# Side-chain edits in a minibinder against BarA

The target was the hybrid sensory histidine kinase BarA from Methanothrix.

Target sequence: MPTRSKLNILLAEDNPVNQMTALIILKKLGYRADTANNGHEVLLALEDHPYDLVLMDIQMPEMDGIEATKIIRKRWPQGPKIIVVTAFDPEICRDLCYEVGADDFLNKPVKPEELDAAIERSMGEVFKAVS

Starting binder sequence: MTREELIRDIEIVVGTYKVMRVEQFAYQMGRLMSGEISKKQFDEAMQNVDTILIENHQVLLDLLN

In silico complex, binder last:
Amino acid sequence: MPTRSKLNILLAEDNPVNQMTALIILKKLGYRADTANNGHEVLLALEDHPYDLVLMDIQMPEMDGIEATKIIRKRWPQGPKIIVVTAFDPEICRDLCYEVGADDFLNKPVKPEELDAAIERSMGEVFKAVS
Amino acid sequence: MTREELIRDIEIVVGTYKVMRVEQFAYQMGRLMSGEISKKQFDEAMQNVDTILIENHQVLLDLLN
Repeated sequence: MPTRSKLNILLAEDNPVNQMTALIILKKLGYRADTANNGHEVLLALEDHPYDLVLMDIQMPEMDGIEATKIIRKRWPQGPKIIVVTAFDPEICRDLCYEVGADDFLNKPVKPEELDAAIERSMGEVFKAVS
Repeated sequence: MTREELIRDIEIVVGTYKVMRVEQFAYQMGRLMSGEISKKQFDEAMQNVDTILIENHQVLLDLLN
């Protein structure tokens, strides 16, 4: 639908296999995304273009997703929604992710229905307004 | 998207996975032959690559069913 294709999504993922898989899942769900390969690239992208949502892997080289999330919240208090996506056990890092400002948390491998539900929870008012 | 479009997209991505596996093998083999890594490290690296590829391939297959 037009609403989903209008969301500006940034996918932060350093593994190209995981990145391509996530992109096809998003496409099936009707979304489009730009990509970033580490936390630094996420910050550069946000400086250059406003995004509605960041799908943030926390295990990235140079600057991990926890540090990137913290910096985003400090720099852009009204910035994008942030959904953390990780292979780590939620019990290990979930609380820290929320403390630094993540809006939601998903485990890899990401199932399409779980991803769509998380996006809808984070962007629900935007979907309703644009529909 | 139609099922046919999804199948086509998946086939393209799976083909890319195969190329990426070949490239990663060549990269890790180069490191092994140069002495940068041990045989054990090479085996572990390729096992990690294969695990990621298998998991992601299964995710794509599940999208069809």

Every structure and effect reported here was a computed prediction, not a measurement.

1. The first candidate introduced Y17L and N56T into the starting binder, the initial parent sequence. Binder Y17, in helix 1, had contacted target V17 and M20 and hydrogen-bonded to T21; binder N56, in helix 2, had contacted target V17 and T21 and hydrogen-bonded to N18 and T21. Given these edits, the model expected greatly diminished binding, and neither was kept. No reliable pose emerged, possibly because both sources of hydrogen bonds had changed at once.

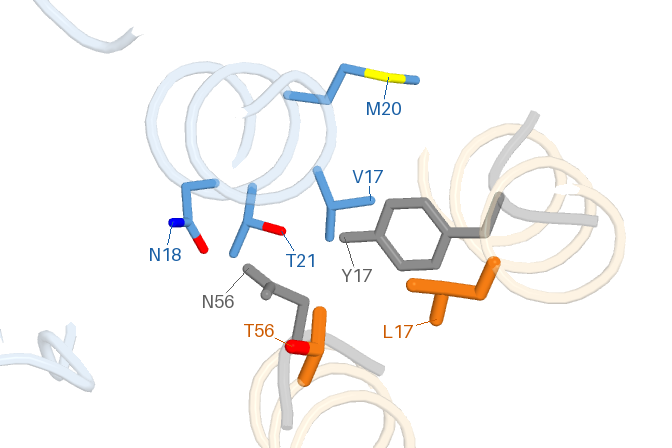
N56T and Y17L beside target V17, N18, M20 and T21, with old side chains gray, new ones orange and target residues blue. The close-ups each come from a single predicted structure, whose polar contacts are dashed; some don't hold up in repeat predictions, and the text doesn't count them.

2. Q47K altered a helix 2 residue that had no persistent contact with the target. The edit seemed inconsequential for predicted binding, and the parent sequence stood. The lysine found no steady partner either, which probably explained why its charge mattered little.

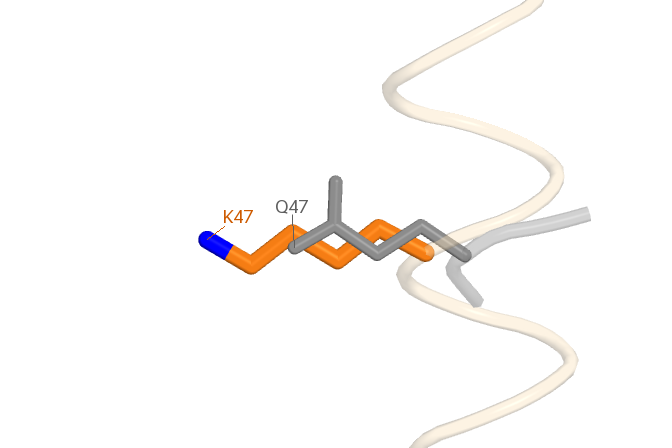
Q47K, with no target residue near enough to be drawn.

3. I10P replaced a helix 1 isoleucine that only grazed target I24. Under this edit, the modelled interface became far weaker, and the candidate was discarded. The binder could not be placed with confidence. Proline lacks the backbone amide hydrogen that a helix uses, so a disrupted helix was a likelier cause than the loss of so small a contact.

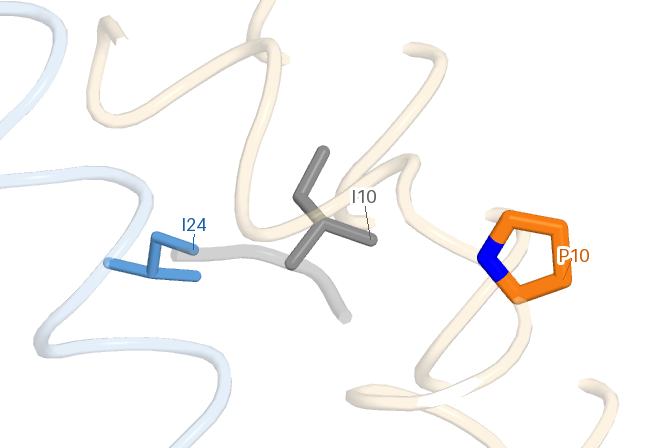
I10P, overlaid on the parent pose, beside target I24.

4. Y17L was paired with N56L, placing leucines at the two binder positions that had touched target V17 and hydrogen-bonded to T21. In the prediction, this candidate came out far behind the parent sequence. It had no dependable pose. Leucine side chains cannot form hydrogen bonds, and hydrophobic bulk apparently could not replace them at both sites.

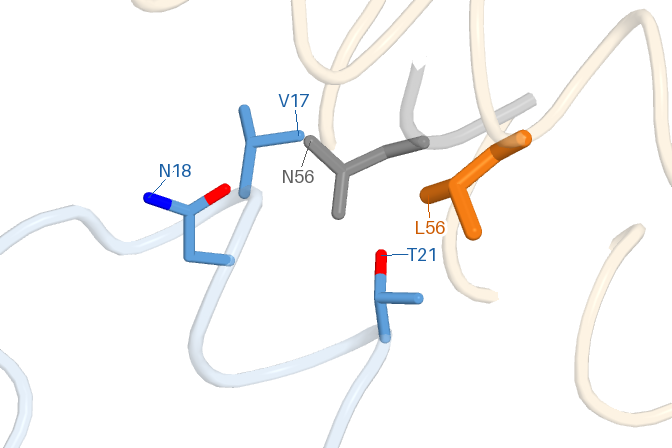
N56L, overlaid on the parent pose, beside target V17, N18 and T21.

5. L6D put an acid in place of a helix 1 leucine that had rested against target K28. By the model's reckoning, this was a weaker binder than the parent sequence. The aspartate still touched target K28 and added a salt bridge to it, so the contacts did not explain the decline. Aspartate's poor fit to helices may have outweighed the new ion pair.

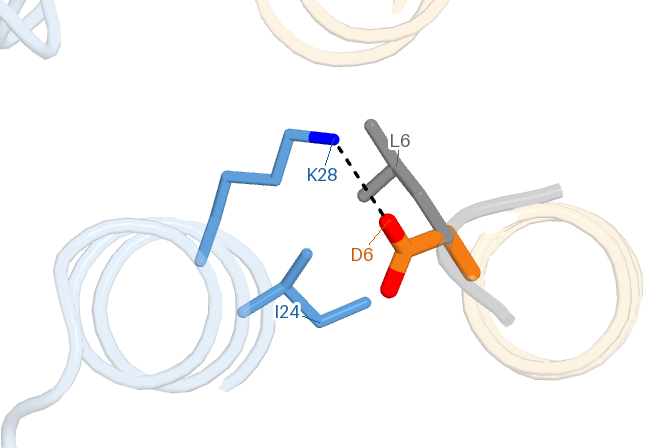
L6D with target I24 and K28.

6. V13D and Y17H changed successive turns of helix 1, where the valine had touched target I24 and the tyrosine target V17, M20 and T21. This binder was expected to bind far less avidly than the parent sequence. No convincing complex formed. A charge against the nonpolar target I24 was a plausible cause, although the histidine's share could not be separated.

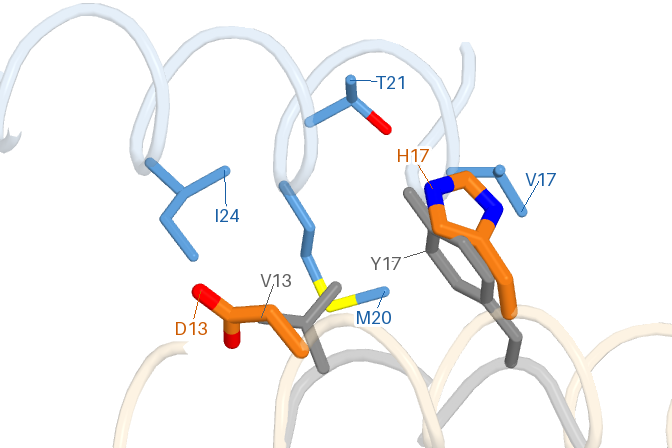
Y17H and V13D, overlaid on the parent pose, beside target V17, M20, T21 and I24.

7. L53F and L60E replaced two helix 2 leucines, the first lying against target V17 and the second against target T21 and I24. Given this pair, the model expected much poorer binding, and the parent sequence was retained. The pose was unresolved. Burying glutamate without a positive partner is costly, which made L60E the likelier cause, though it was not tried alone.

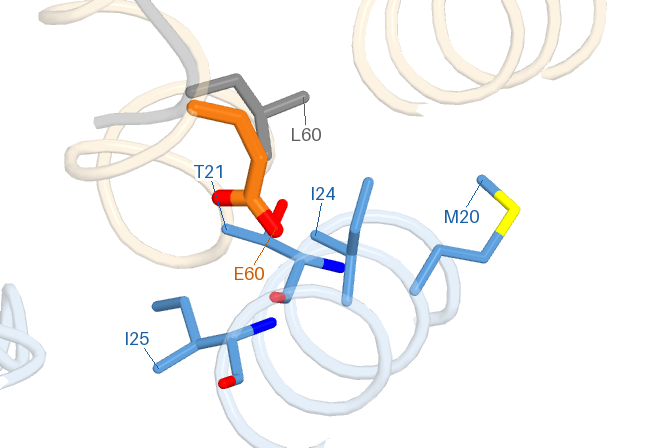
L60E, overlaid on the parent pose, beside target M20, T21, I24 and I25.

8. N56L was combined with L63M in helix 2. The asparagine had hydrogen-bonded to target N18 and T21, and the leucine had contacted target I25, K28 and P112. The pair appeared unfavorable to predicted binding and was dropped. Binder M63 kept the same partners, whereas binder L56 touched target V17, N18 and T21 without hydrogen bonds, and several helix 1 contacts shifted. The missing bonds offered the simplest explanation.

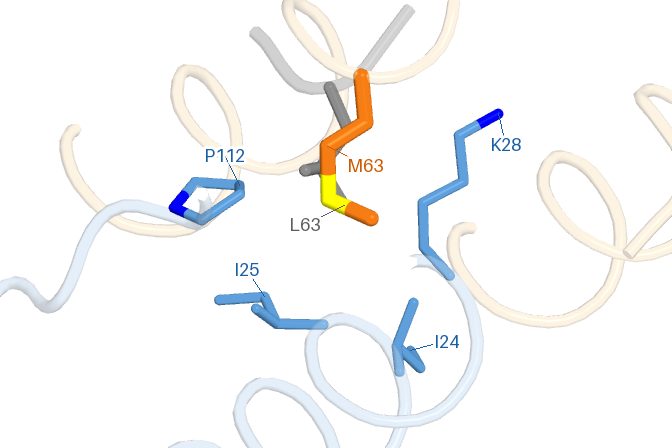
L63M with target I24, I25, K28 and P112.

9. I52Q made a polar residue of a helix 2 isoleucine that had leaned on target V17. Under this edit, the computed interface became neither stronger nor weaker, and the parent sequence stayed. The glutamine hydrogen-bonded to target N15. Elsewhere, among other shifts, binder T16 reached target P16 and binder D9 lost its salt bridge to target K27, so gains and losses may have cancelled.

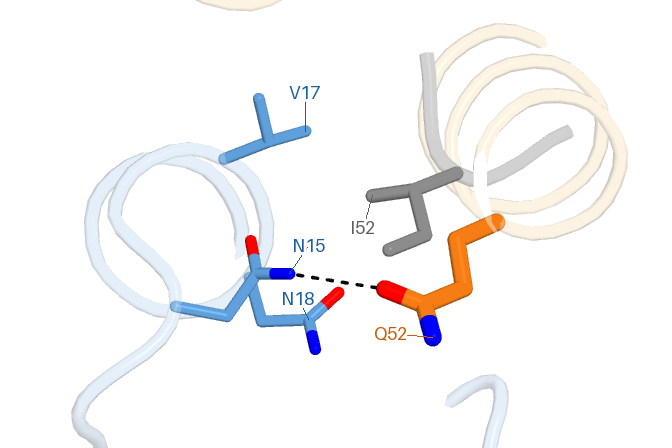
I52Q with target N15, V17 and N18.

10. T2S changed a residue in the binder's N-terminal loop that had no lasting target contact. The candidate came out level with the parent sequence in the prediction and was not adopted. Serine likewise made no steady contact. A salt bridge appeared between binder E5 and target K27 without evident benefit, suggesting that such pairs contributed little here.

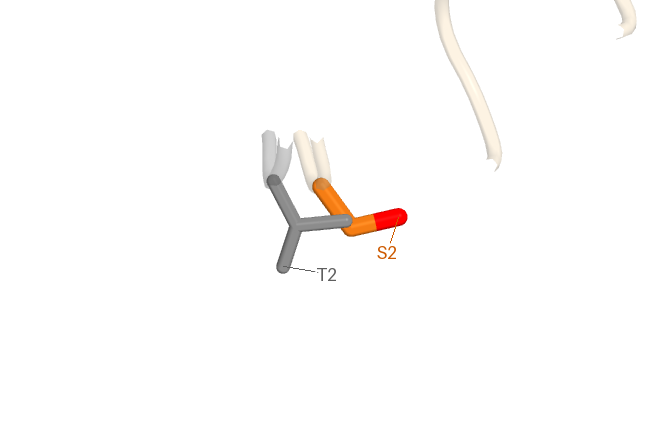
T2S, with no target residue close enough to show.

11. I52W placed the largest side chain where the binder's isoleucine had met target V17. The model reckoned this variant a weaker binder than the parent sequence. Tryptophan spread across target N15, V17 and N18, while binder Y17 lost its contacts with target V17, M20 and T21. The bulky ring may have disturbed the seating of the two helices, despite touching more residues itself.

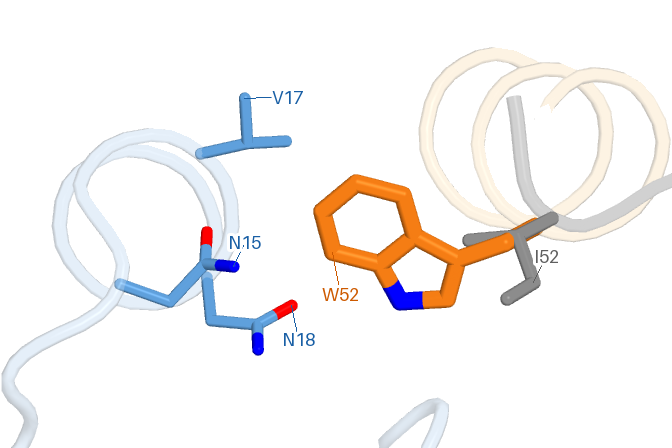
I52W beside target N15, V17 and N18, with the old binder overlaid on the new pose.

12. Y17L alone removed the binder tyrosine that had touched target V17 and M20 and hydrogen-bonded to T21. This binder was expected to bind about as avidly as the parent sequence, which remained in place. Leucine retained only the contact with target V17, which binder M20 now also reached. The tyrosine thus seemed dispensable, implicating the N56 edits in candidates 1 and 4, either alone or together with Y17L.

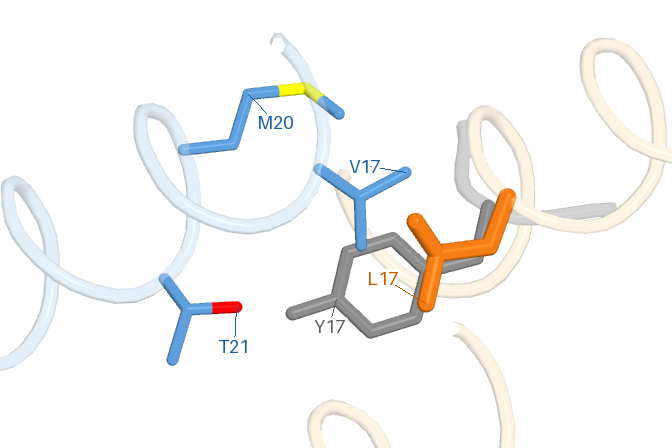
Y17L with target V17, M20 and T21.

13. L6E and L60S replaced one leucine in each helix; the former had contacted target K28, the latter target T21 and I24. Given both edits, the model expected sharply reduced binding, and they were set aside. No trustworthy pose was found. As in candidate 7, a polar residue at binder position 60 probably removed important hydrophobic packing, although L6E may also have contributed.

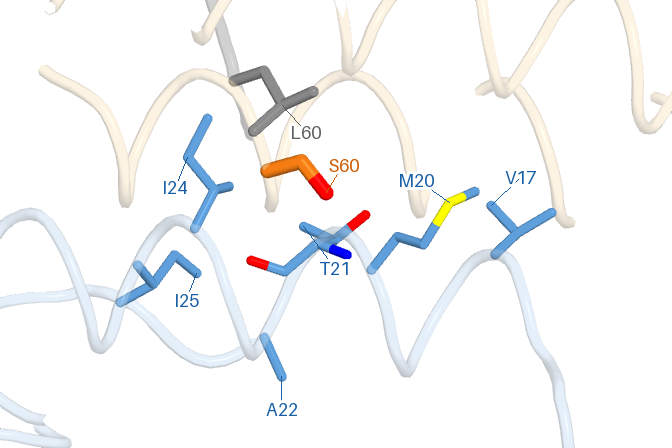
L60S, overlaid on the parent pose, beside target V17, M20, T21, A22, I24 and I25.

14. V13F and M20H were made together in helix 1, where the valine had touched target I24 and the methionine target P16 and M20. The pair appeared favorable to predicted binding, and this candidate became the parent sequence. Binder F13 lay against target V17 and M20, binder H20 against target P16 and V17, and binder I12 gained target M20. Binder Y17 lost target M20 and its hydrogen bond to T21, and binder L6 left target K28. The two rings probably covered this nonpolar patch better, but neither edit could be credited alone.

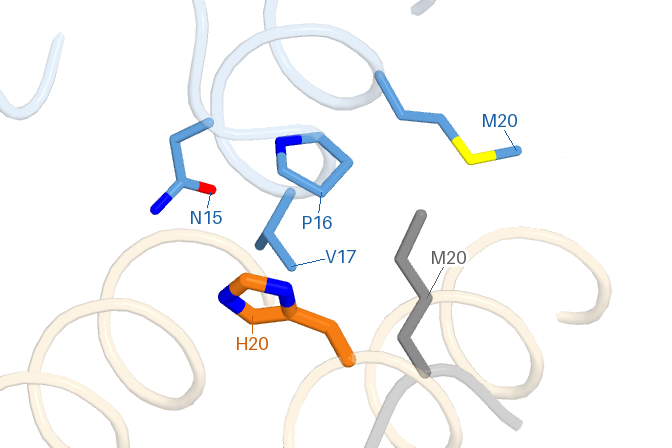
Binder M20H with target N15, P16, V17 and M20.

15. F13I and I52G shrank two side chains of the new parent sequence. The phenylalanine had covered target V17 and M20, while the isoleucine now only brushed target N15, V17 and N18. Under these edits, the modelled interface became much weaker, and both were rejected. The binder had no well-defined placement. Loss of the ring, loosening of helix 2 by glycine, or both could have been responsible.

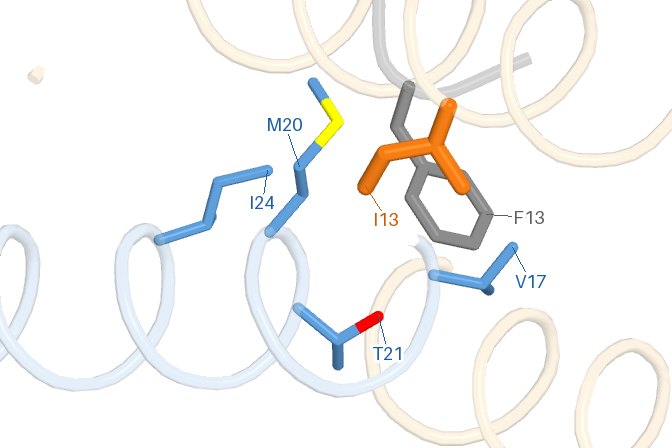
F13I with target V17, M20, T21 and I24.

16. L63M alone altered the end of helix 2, where leucine contacted target I25 and P112 in this parent sequence. The prediction put the candidate level with the parent sequence, and the edit was not carried forward. Methionine additionally reached target I24 and K28, while binder V59 lost target I25. Either hydrophobic residue seemed adequate, which pointed to N56L as the liability in candidate 8, albeit in a different background.

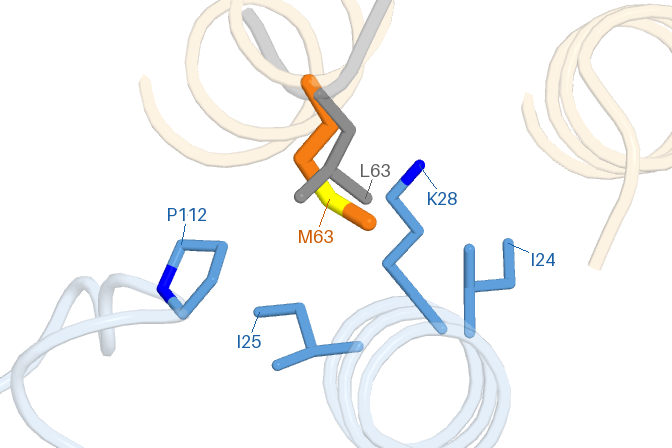
L63M beside target I24, I25, K28 and P112.

17. L53F alone enlarged the helix 2 leucine that had rested on target V17. By the model's reckoning, this was a stronger binder than the parent sequence, and the edit was kept. The phenylalanine itself hardly reached target V17, so direct contact did not explain the gain. Binder T16 gained target P16 and binder I52 gained target V17, while binder H20 and V59 lost target V17 and I25, respectively. The ring may have adjusted how the helices sat together. The result also cast further suspicion on L60E in candidate 7.

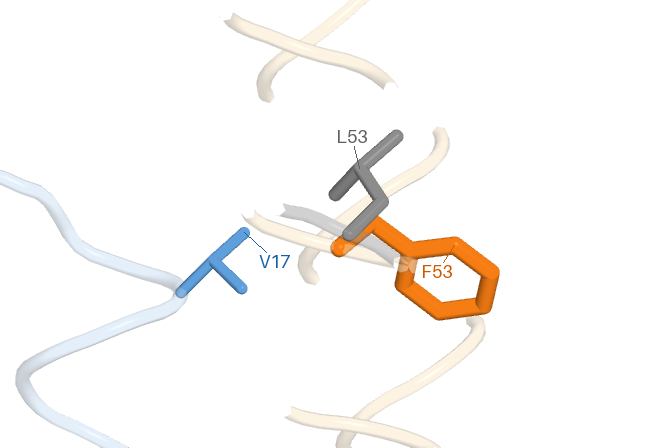
L53F with target V17.

Candidate 17 was the best design overall. It carried V13F, M20H and L53F, had a confidently modelled interface, and was predicted to bind far better than the starting binder.

Final sequence: MTREELIRDIEIFVGTYKVHRVEQFAYQMGRLMSGEISKKQFDEAMQNVDTIFIENHQVLLDLLN

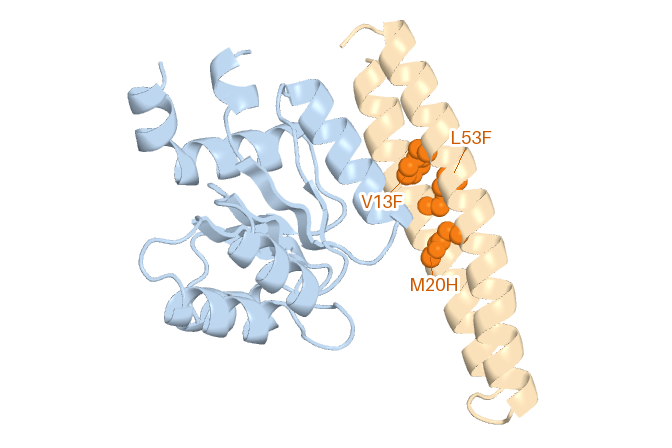
The whole final complex, with the target pale blue, the binder pale orange and the side chains changed by V13F, M20H and L53F as orange spheres.

The predictions favored a largely hydrophobic binder face over target P16, V17, M20, T21 and I24, with one polar anchor: binder N56, hydrogen-bonded to target N18 and T21. On helix 1, they favored the pairing of F13, over target V17 and M20, with H20, against target P16, supported by binder I12, T16 and Y17. On helix 2, they favored phenylalanine at position 53 and leucine at 60, the latter against target T21 and I24, although position 60 was varied only in paired edits. Binder position 17 accepted tyrosine or leucine, 52 isoleucine or glutamine, and 63 leucine or methionine, while the edits at 2 and 47 made little difference.

The predictions argued against proline at binder position 10, aspartate at 6 and tryptophan at 52. Paired edits further suggested avoiding replacement of N56, charged or polar residues at 60, an acid at 13, and the joint shrinking of residues 13 and 52. New salt bridges to target K27 or K28 came with no predicted gain; well-fitted nonpolar packing around the asparagine anchor appeared to matter more.